# Side-chain substitutions in a minibinder against a SET domain methyltransferase

Target sequence: MKHLYICRSKIEGLGVNAGENIKAGQVITRVEGPIRFKVNKNKKDALANPNWFGIEKDQWIEPGKPHKFLNHSCNPNAGMRGRTVLALRDINEGEEITIDYSIIEADDRWELKCLCGAENCRKTIRSIQSLPQKTFQSYLPYIPRYFQEVYRKYQA

Starting binder sequence: LKAKITENDDGNSWTAHFESDDDDDDDDKKKNRKLTITKEGDNVYTGKFKFTDKDGRKETAIIDADADDSDTLEEILNEVIELAKRLL

Predicted structure:
């Protein structure tokens, strides 16, 4: 596990910064917190998980500190495998760690307004199905397996 | 893996006790395996499951169950138990 610290973000509110240099492909951290399941026979308010990390069908992690402050970027420097956050590219000490929230969401009704400031900012981010194909490919293999399956089924 | 369920004295919650085969689990995993299910409201239940995962990490799972009027208590309790088993 790498050293991380919480500080003010240039993106939004608080963020999580690298406390040391991190090389591409290295494990950064594991998202900690209770595992959340839902059994909803009525299906009526299925969007009630805005701040949780999707890990599998109908399974989330409710993140504790510092992971709950991981911000979105449309040009992220990290991706995920299961609960593990991994570097997509080299990350310098002091850099904010970001993920693309689309890699942990499968509900195609979900959306979030994005002000990340990246040149390729999508402005409104949605579930994994919404990713351009080049963007999806550029994150592999650091997308959780369930969400890779959702994407591939959607494109088929 | 089998579970025995017991109604708690408050009449509003249940505890599941998981029994495992001696071959599969060590003593630490067995003692860190507790599921409590609480009725939160009409047709609304919460399971809180404390366990040790396959990597030896202590975990908590929270299972939110929003039942249908046609579901029996036994059916809801069993669904929550089955989800908890998937983590073991």
């Amino acid at each position: 596990m790498k050293h991380l610290y919480i500080c003010r973000s240039k993106i939004e509110g608080l963020g999580v910064n690298a406390g040391e240099n991190i090389k591409a492909g290295q494990v950064i951290t594991r998202v900690e917190g209770p595992i959340r399941f839902k059994v909803n026979k009525n299906k009526k308010d299925a969007l009630a998980n805005p701040n949780w990390f999707g890990i599998e069908k109908d399974q989330w992690i409710e993140p504790g500190k510092p992971h709950k402050f991981l911000n979105h970027s449309c040009n992220p420097n990290a991706g995920m495998r299961g609960r593990t956050v991994l570097a997509l590219r080299d990350i310098n000490e002091g850099e904010e760690i970001t993920i693309d929230y689309s890699i942990i969401e499968a509900d195609d009704r979900w959306e979030l307004k994005c002000l990340c400031g990246a040149e390729n900012c999508r402005k409104t981010i949605r579930s994994i199905q919404s990713l351009p194909q080049k963007t999806f490919q550029s994150y592999l293999p650091y997308i959780p397996r369930y969400f890779q399956e959702v994407y591939r089924k959607y494109q088929a | 893996l089998k579970a025995k369920i017991t109604e708690n004295d408050d009449g509003n919650s249940w505890t599941a006790h998981f029994e495992s085969d001696d071959d599969d689990d060590d003593d630490d995993k067995k003692k860190n395996r507790k599921l409590t299910i609480t009725k939160e409201g009409d047709n609304v239940y919460t399971g809180k499951f404390k366990f040790t995962d396959k990597d030896g990490r202590k975990e908590t799972a929270i299972i939110d169950a929003d039942a249908d009027d046609s579901d029996t208590l036994e059916e809801i309790l069993n669904e929550v138990i089955e989800l908890a088993k998937r983590l073991l």

The target is a SET domain-containing protein-lysine N-methyltransferase from the Patescibacteria group, possibly a single domain of it, and the binder has 88 residues. The site centres on the target strand from Ile35 to Asn40. The binder's strand 5 pairs with it through backbone hydrogen bonds, while Leu83 and Leu87 of the binder's helix 2 cover target Phe37. Around this core, acidic binder residues form salt bridges with target Arg30, Arg36, Lys41 and Arg83.

All structures here are generated by modelling, and the effects on binding are predicted from them rather than measured. Each mutant is built from, and compared with, the working design, meaning the best sequence up to that point. Substitutions always refer to the binder.

## Salt bridges and the region around target Ile35

The double mutant p.Glu59Ser with p.Glu79Lys is predicted to destabilize the complex severely. In the starting binder, Glu59 on strand 5 pairs with target Arg30 and Arg83, and Glu79 on helix 2 pairs with target Lys41. The mutant has no reliably modelled binding mode. Removing one negative charge and reversing another plausibly suits this basic site poorly, although the two effects cannot be separated.

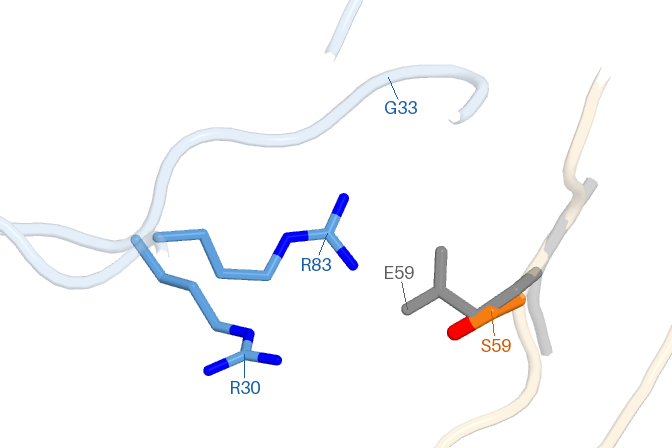
The p.Glu59Ser substitution near target Arg30, Gly33 and Arg83, with the old side chain in gray, the new one in orange and target residues in blue. In every panel, a dashed line is a polar contact in that particular model; the text counts only contacts that most of the models share.

For p.Phe51Trp, on strand 4, the predicted effect is negative. Phenylalanine only grazes target Ile35, whereas tryptophan rests against it. The added contact does not explain the loss, though the larger ring may be hard to accommodate within the binder.

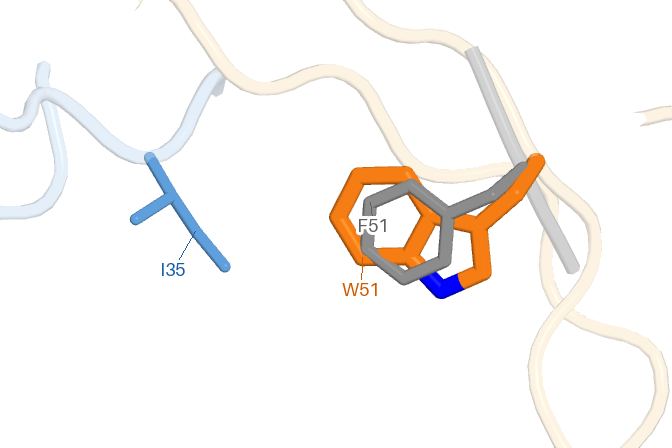
The p.Phe51Trp substitution beside target Ile35.

The substitution p.Glu79Asp is predicted to destabilize the complex. Aspartate keeps the salt bridge to target Lys41, but binder Asp66 loses its contact with target Asn40. A side chain shorter by one methylene may reach the lysine only at some cost to the neighbouring geometry.

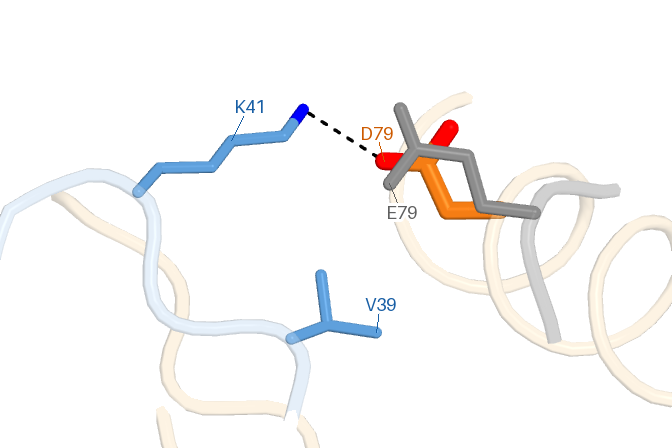
The p.Glu79Asp substitution near target Val39 and Lys41.

Combining p.Arg57Pro and p.Ile62Tyr, both on strand 5, has a strongly negative predicted effect. Binder Arg57 lies against target Arg30 despite their like charges. Binder Ile62 sits against target Pro34 and Arg36, and its backbone bonds to target Ile35 and Phe37. No dependable pose emerges for the mutant. Proline could distort the strand, or tyrosine could crowd the paired backbones.

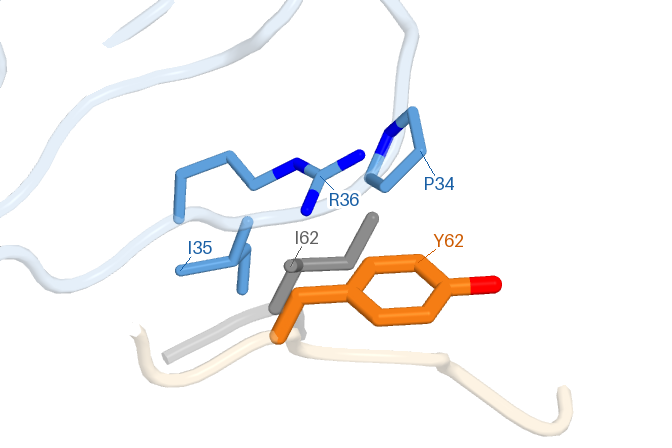
The p.Ile62Tyr substitution beside target Pro34, Ile35 and Arg36.

## The surface around target Phe37

On helix 2, p.Leu87Phe is predicted to stabilize the complex. Both side chains contact target Phe37, but the aromatic ring offers it a broader, flatter partner. Binder Phe51 and Glu59 also settle against target Ile35, and binder Glu79 against target Val39, while binder Asp66 leaves target Asn40. The gain may therefore reflect a closer fit across this whole face. This mutant becomes the working design.

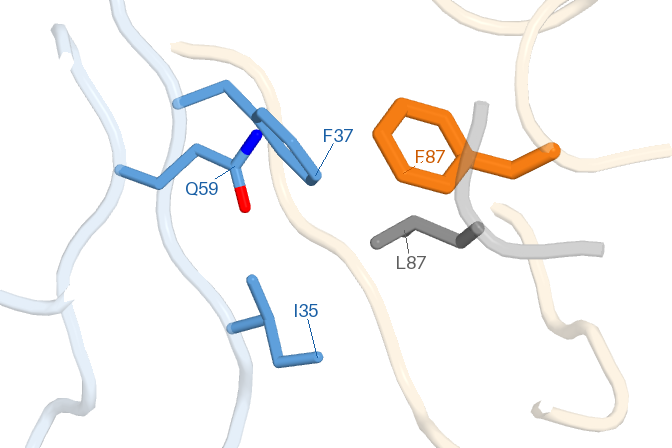
The p.Leu87Phe substitution among target Ile35, Phe37 and Gln59.

A large destabilization is predicted for p.Glu59Leu together with p.Leu83Ala. Binder Glu59 contacts target Ile35 and forms a salt bridge with target Arg83, whereas leucine merely brushes both. Binder Ala83 still meets target Phe37, but with far less nonpolar surface than leucine. Binder Ile63 gains contact with target Val39, while binder Glu79 loses it and binder Asp68 leaves target Lys41. The lost charge, the thinner hydrophobic cover or both could be responsible.

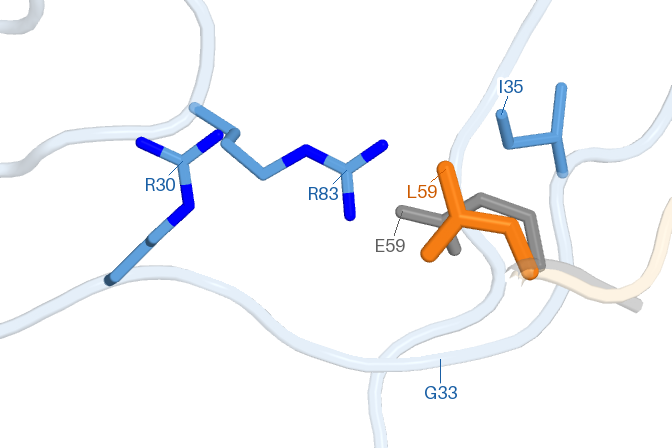
The p.Glu59Leu substitution near target Arg30, Ile35 and Arg83.

The predicted effect of p.Ala61Leu, on strand 5, is neutral. Alanine contacts target Phe37, while leucine turns to target Ile35, and binder Phe87 reaches target Gln59. In exchange, binder Phe51 and Glu59 withdraw from target Ile35, and binder Ile63 from target Phe37. Packing seems to be redistributed without net gain, and the working design keeps alanine.

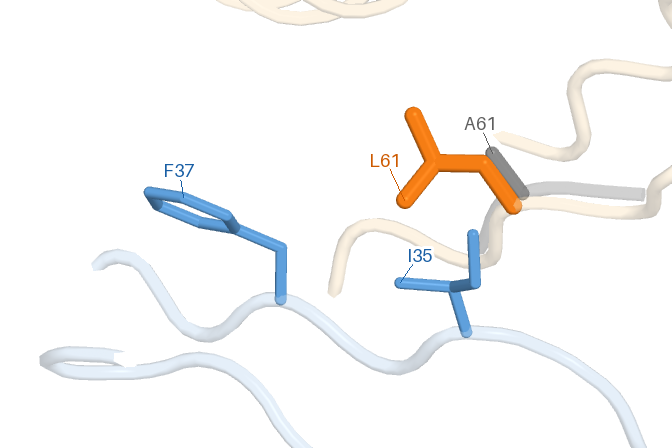
The p.Ala61Leu substitution beside target Ile35 and Phe37.

## Binder loops and the region around target Val39 and Lys41

The loop substitution p.Asp23Glu leaves predicted stability essentially unchanged. Neither residue makes lasting contact with the target, and the charge is conserved. The substitution is not retained.

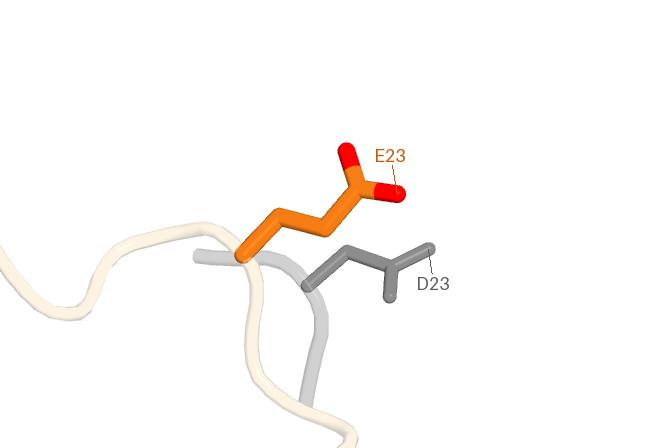
The p.Asp23Glu substitution, with no target residue close enough to be drawn.

Together, p.Thr60Ile and p.Ile76Asn are predicted to destabilize the complex. On strand 5, position 60 keeps its backbone hydrogen bond to target Ile35. On helix 2, Ile76 lightly touches target Val39 and Lys41, and asparagine keeps only the glancing contact with the lysine. That lysine gains a salt bridge to binder Asp71 but loses contact with binder Asp68. A polar amide may fit poorly near the valine, but the cost cannot be assigned to either substitution.

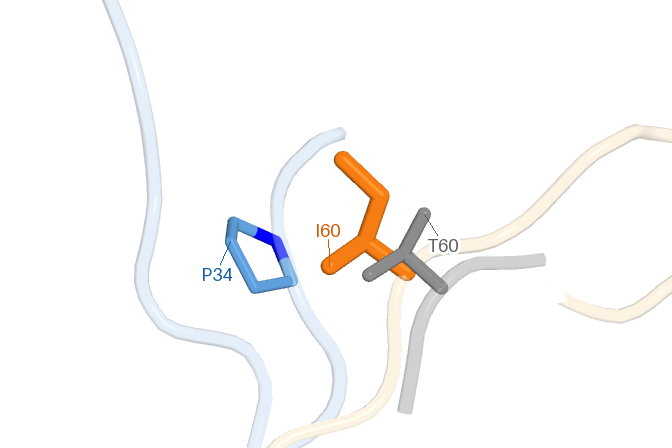
The p.Thr60Ile substitution beside target Pro34.

With p.Ala61Leu and p.Ala65Tyr combined on strand 5, the predicted effect is positive. Binder Ala65 scarcely reaches target Val39, whereas tyrosine lies against target Val39 and Lys41 and hydrogen-bonds to the latter. Its ring can cover the valine and the lysine's aliphatic stem while still offering a polar group. Nearby, binder Asp66 regains target Asn40, and binder Asp71 forms a salt bridge with target Lys41.

Binder Leu61 again trades target Phe37 for Ile35, with the same rearrangement around it. Since that substitution is neutral alone, tyrosine is the likely source of the gain, although the two may cooperate. Both join Phe87 in the working design.

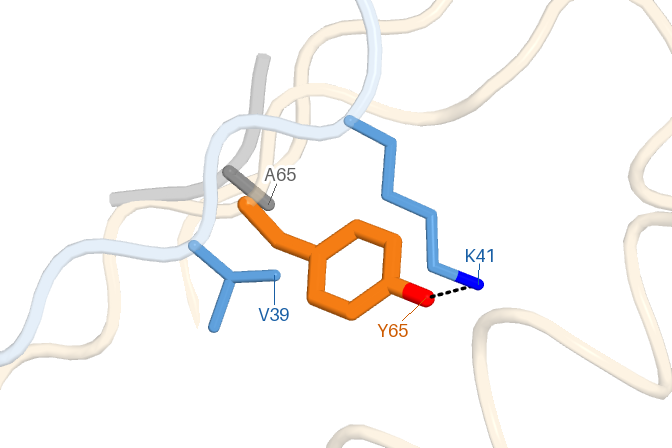
The p.Ala65Tyr substitution beside target Val39 and Lys41.

Little change in stability is predicted for p.Leu83Trp on helix 2. Leucine contacts target Phe37, tryptophan spans both Phe37 and Val39, and binder Ile63 returns to target Phe37. The position apparently has room for a larger side chain without profiting from it, so leucine stays.

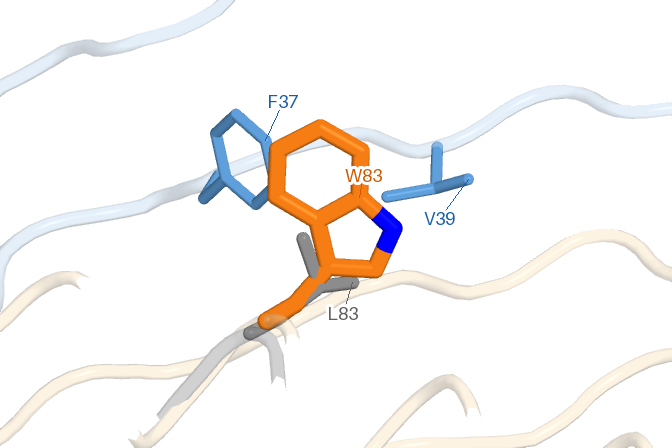
The p.Leu83Trp substitution beside target Phe37 and Val39.

In a binder loop, p.Asn43Phe has a negligible predicted effect. Neither the amide nor the ring engages the target consistently, so the added hydrophobic surface finds no partner there. The working design is unchanged.

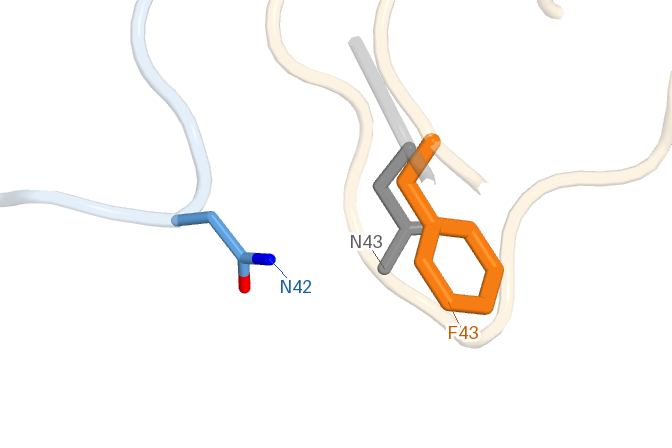
The p.Asn43Phe substitution, with target Asn42 nearby.

## Along the paired strand

The substitution p.Leu61Phe is predicted to destabilize the complex. Phenylalanine contacts target Ile35 as leucine does, and binder Glu59 regains contact with that residue, so the contacts alone do not account for the result. A rigid ring may fit less easily where alanine and leucine are both accepted.

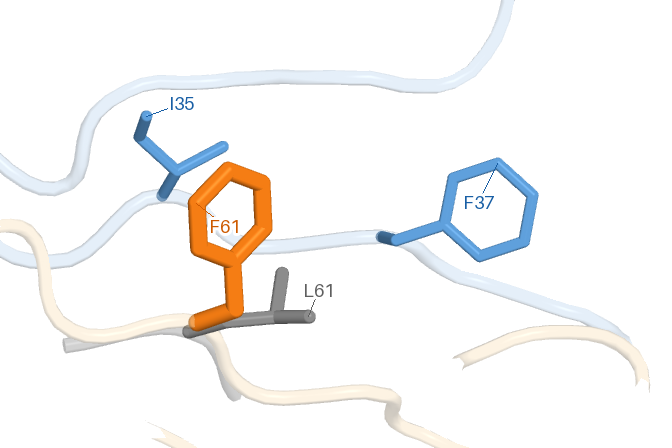
The p.Leu61Phe substitution beside target Ile35 and Phe37.

The pair p.Leu61Ile and p.Tyr65Phe has a negative predicted effect. Binder Ile61 still meets target Ile35, and binder Phe65 still covers target Val39 and Lys41, but the hydrogen bond to the lysine disappears with the hydroxyl. New contacts from binder Ile63 to target Phe37 and from binder Leu83 to target Val39 do not compensate. The missing bond is a plausible cause, though isoleucine's branching near the backbone may also contribute.

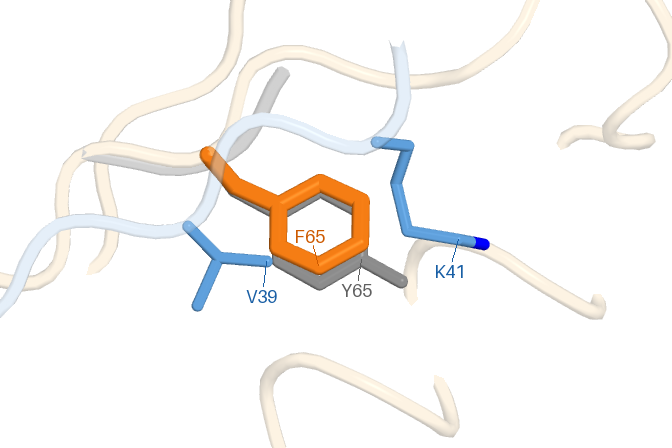
The p.Tyr65Phe substitution beside target Val39 and Lys41.

Introducing p.Ile63Tyr with p.Asp66Ala is predicted to destabilize the complex greatly. Binder Ala66 preserves aspartate's backbone bonds to target Val39 and Lys41 and its contact with target Asn40. Binder Ile63 only skims target Phe37, whereas tyrosine presses against it, as binder Leu61 now does too. Meanwhile, binder Leu83 loses target Phe37 and binder Phe87 loses target Gln59. This suggests that tyrosine pushes helix 2 aside, although neither substitution is tested alone.

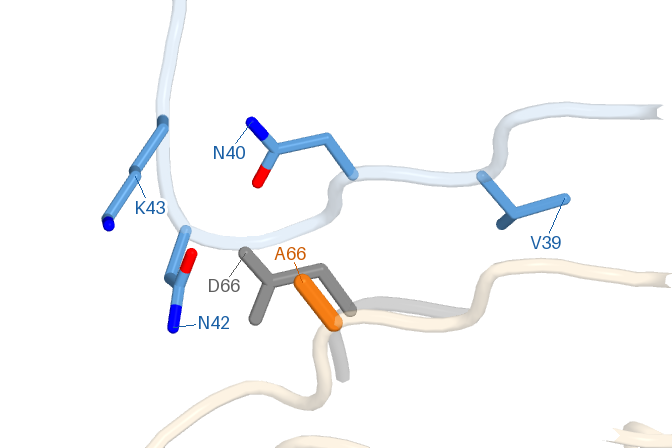
The p.Asp66Ala substitution near target Val39, Asn40, Asn42 and Lys43.

For p.Asp66Leu, predicted stability is about the same as in the working design. Leucine maintains the backbone bonds to target Val39 and Lys41 and the contact with target Asn40, and extends to target Asn42. The position thus appears to act mainly through its backbone, which also points toward tyrosine as the difficulty in the preceding mutant. Aspartate is kept.

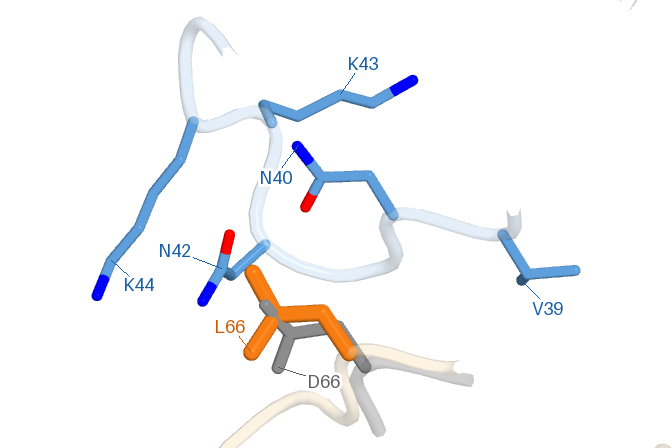
The p.Asp66Leu substitution near target Val39, Asn40, Asn42 and Lys43.

The predicted effect of p.Glu59Ser with p.Asp64Asn is negative. Serine gives up the salt bridge to target Arg83 and makes no persistent contact in its place. Asparagine retains the backbone bonds to target Phe37 and Val39, but loses aspartate's salt bridge to target Arg36 and its contact with target Lys38. Because the backbone pairing survives, the lost charges are the likely cause, in unknown proportion.

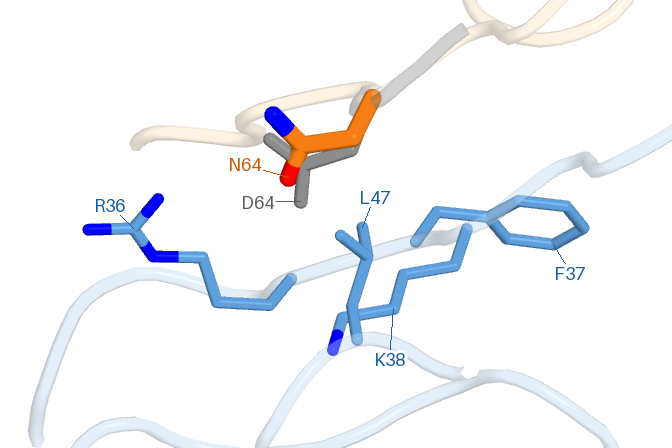
The p.Asp64Asn substitution near target Arg36, Phe37 and Lys38.

## The resulting complex

The best design carries p.Ala61Leu, p.Ala65Tyr and p.Leu87Phe. It is predicted to form a much more stable complex than the starting binder, and its interface is modelled with confidence.

Final binder sequence: LKAKITENDDGNSWTAHFESDDDDDDDDKKKNRKLTITKEGDNVYTGKFKFTDKDGRKETLIIDYDADDSDTLEEILNEVIELAKRFL

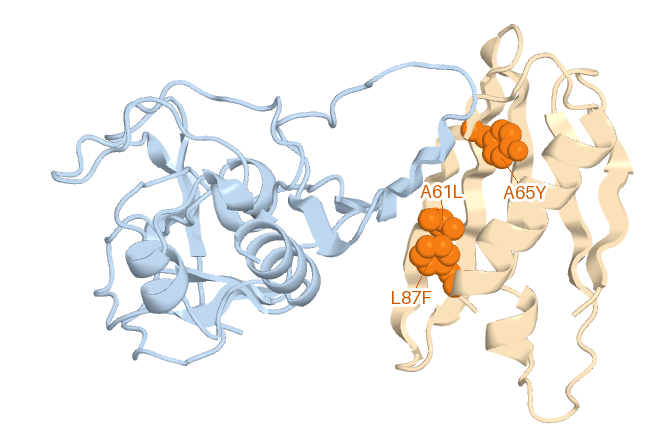
The whole final complex, with the target in pale blue, the binder in pale orange and side chains that differ from the start as orange spheres.

## What the target wants from a binder

The predictions favor a binder strand whose positions 60, 62, 64 and 66 form backbone bonds along target Ile35 to Lys41. On this framework they favor phenylalanine at binder position 87, against target Phe37, and tyrosine at 65, covering target Val39 and hydrogen-bonding to Lys41. Alanine or leucine suits binder position 61, and leucine or tryptophan suits 83. Position 66 accepts aspartate or leucine, and the loop substitutions at 23 and 43 make little difference.

The predictions also favor keeping binder Glu59, Asp64 and Glu79 opposite target Arg83, Arg36 and Lys41, respectively. Glutamate is preferred to aspartate at 79, while the evidence for 59 and 64 comes only from double mutants.

Tryptophan at binder position 51 and phenylalanine at 61 are disfavored. Proline at 57, tyrosine at 62 or 63, asparagine at 76 and alanine at 83 also warrant caution, though each appears only alongside another substitution. At this site, a larger side chain or an extra contact does not by itself improve predicted binding.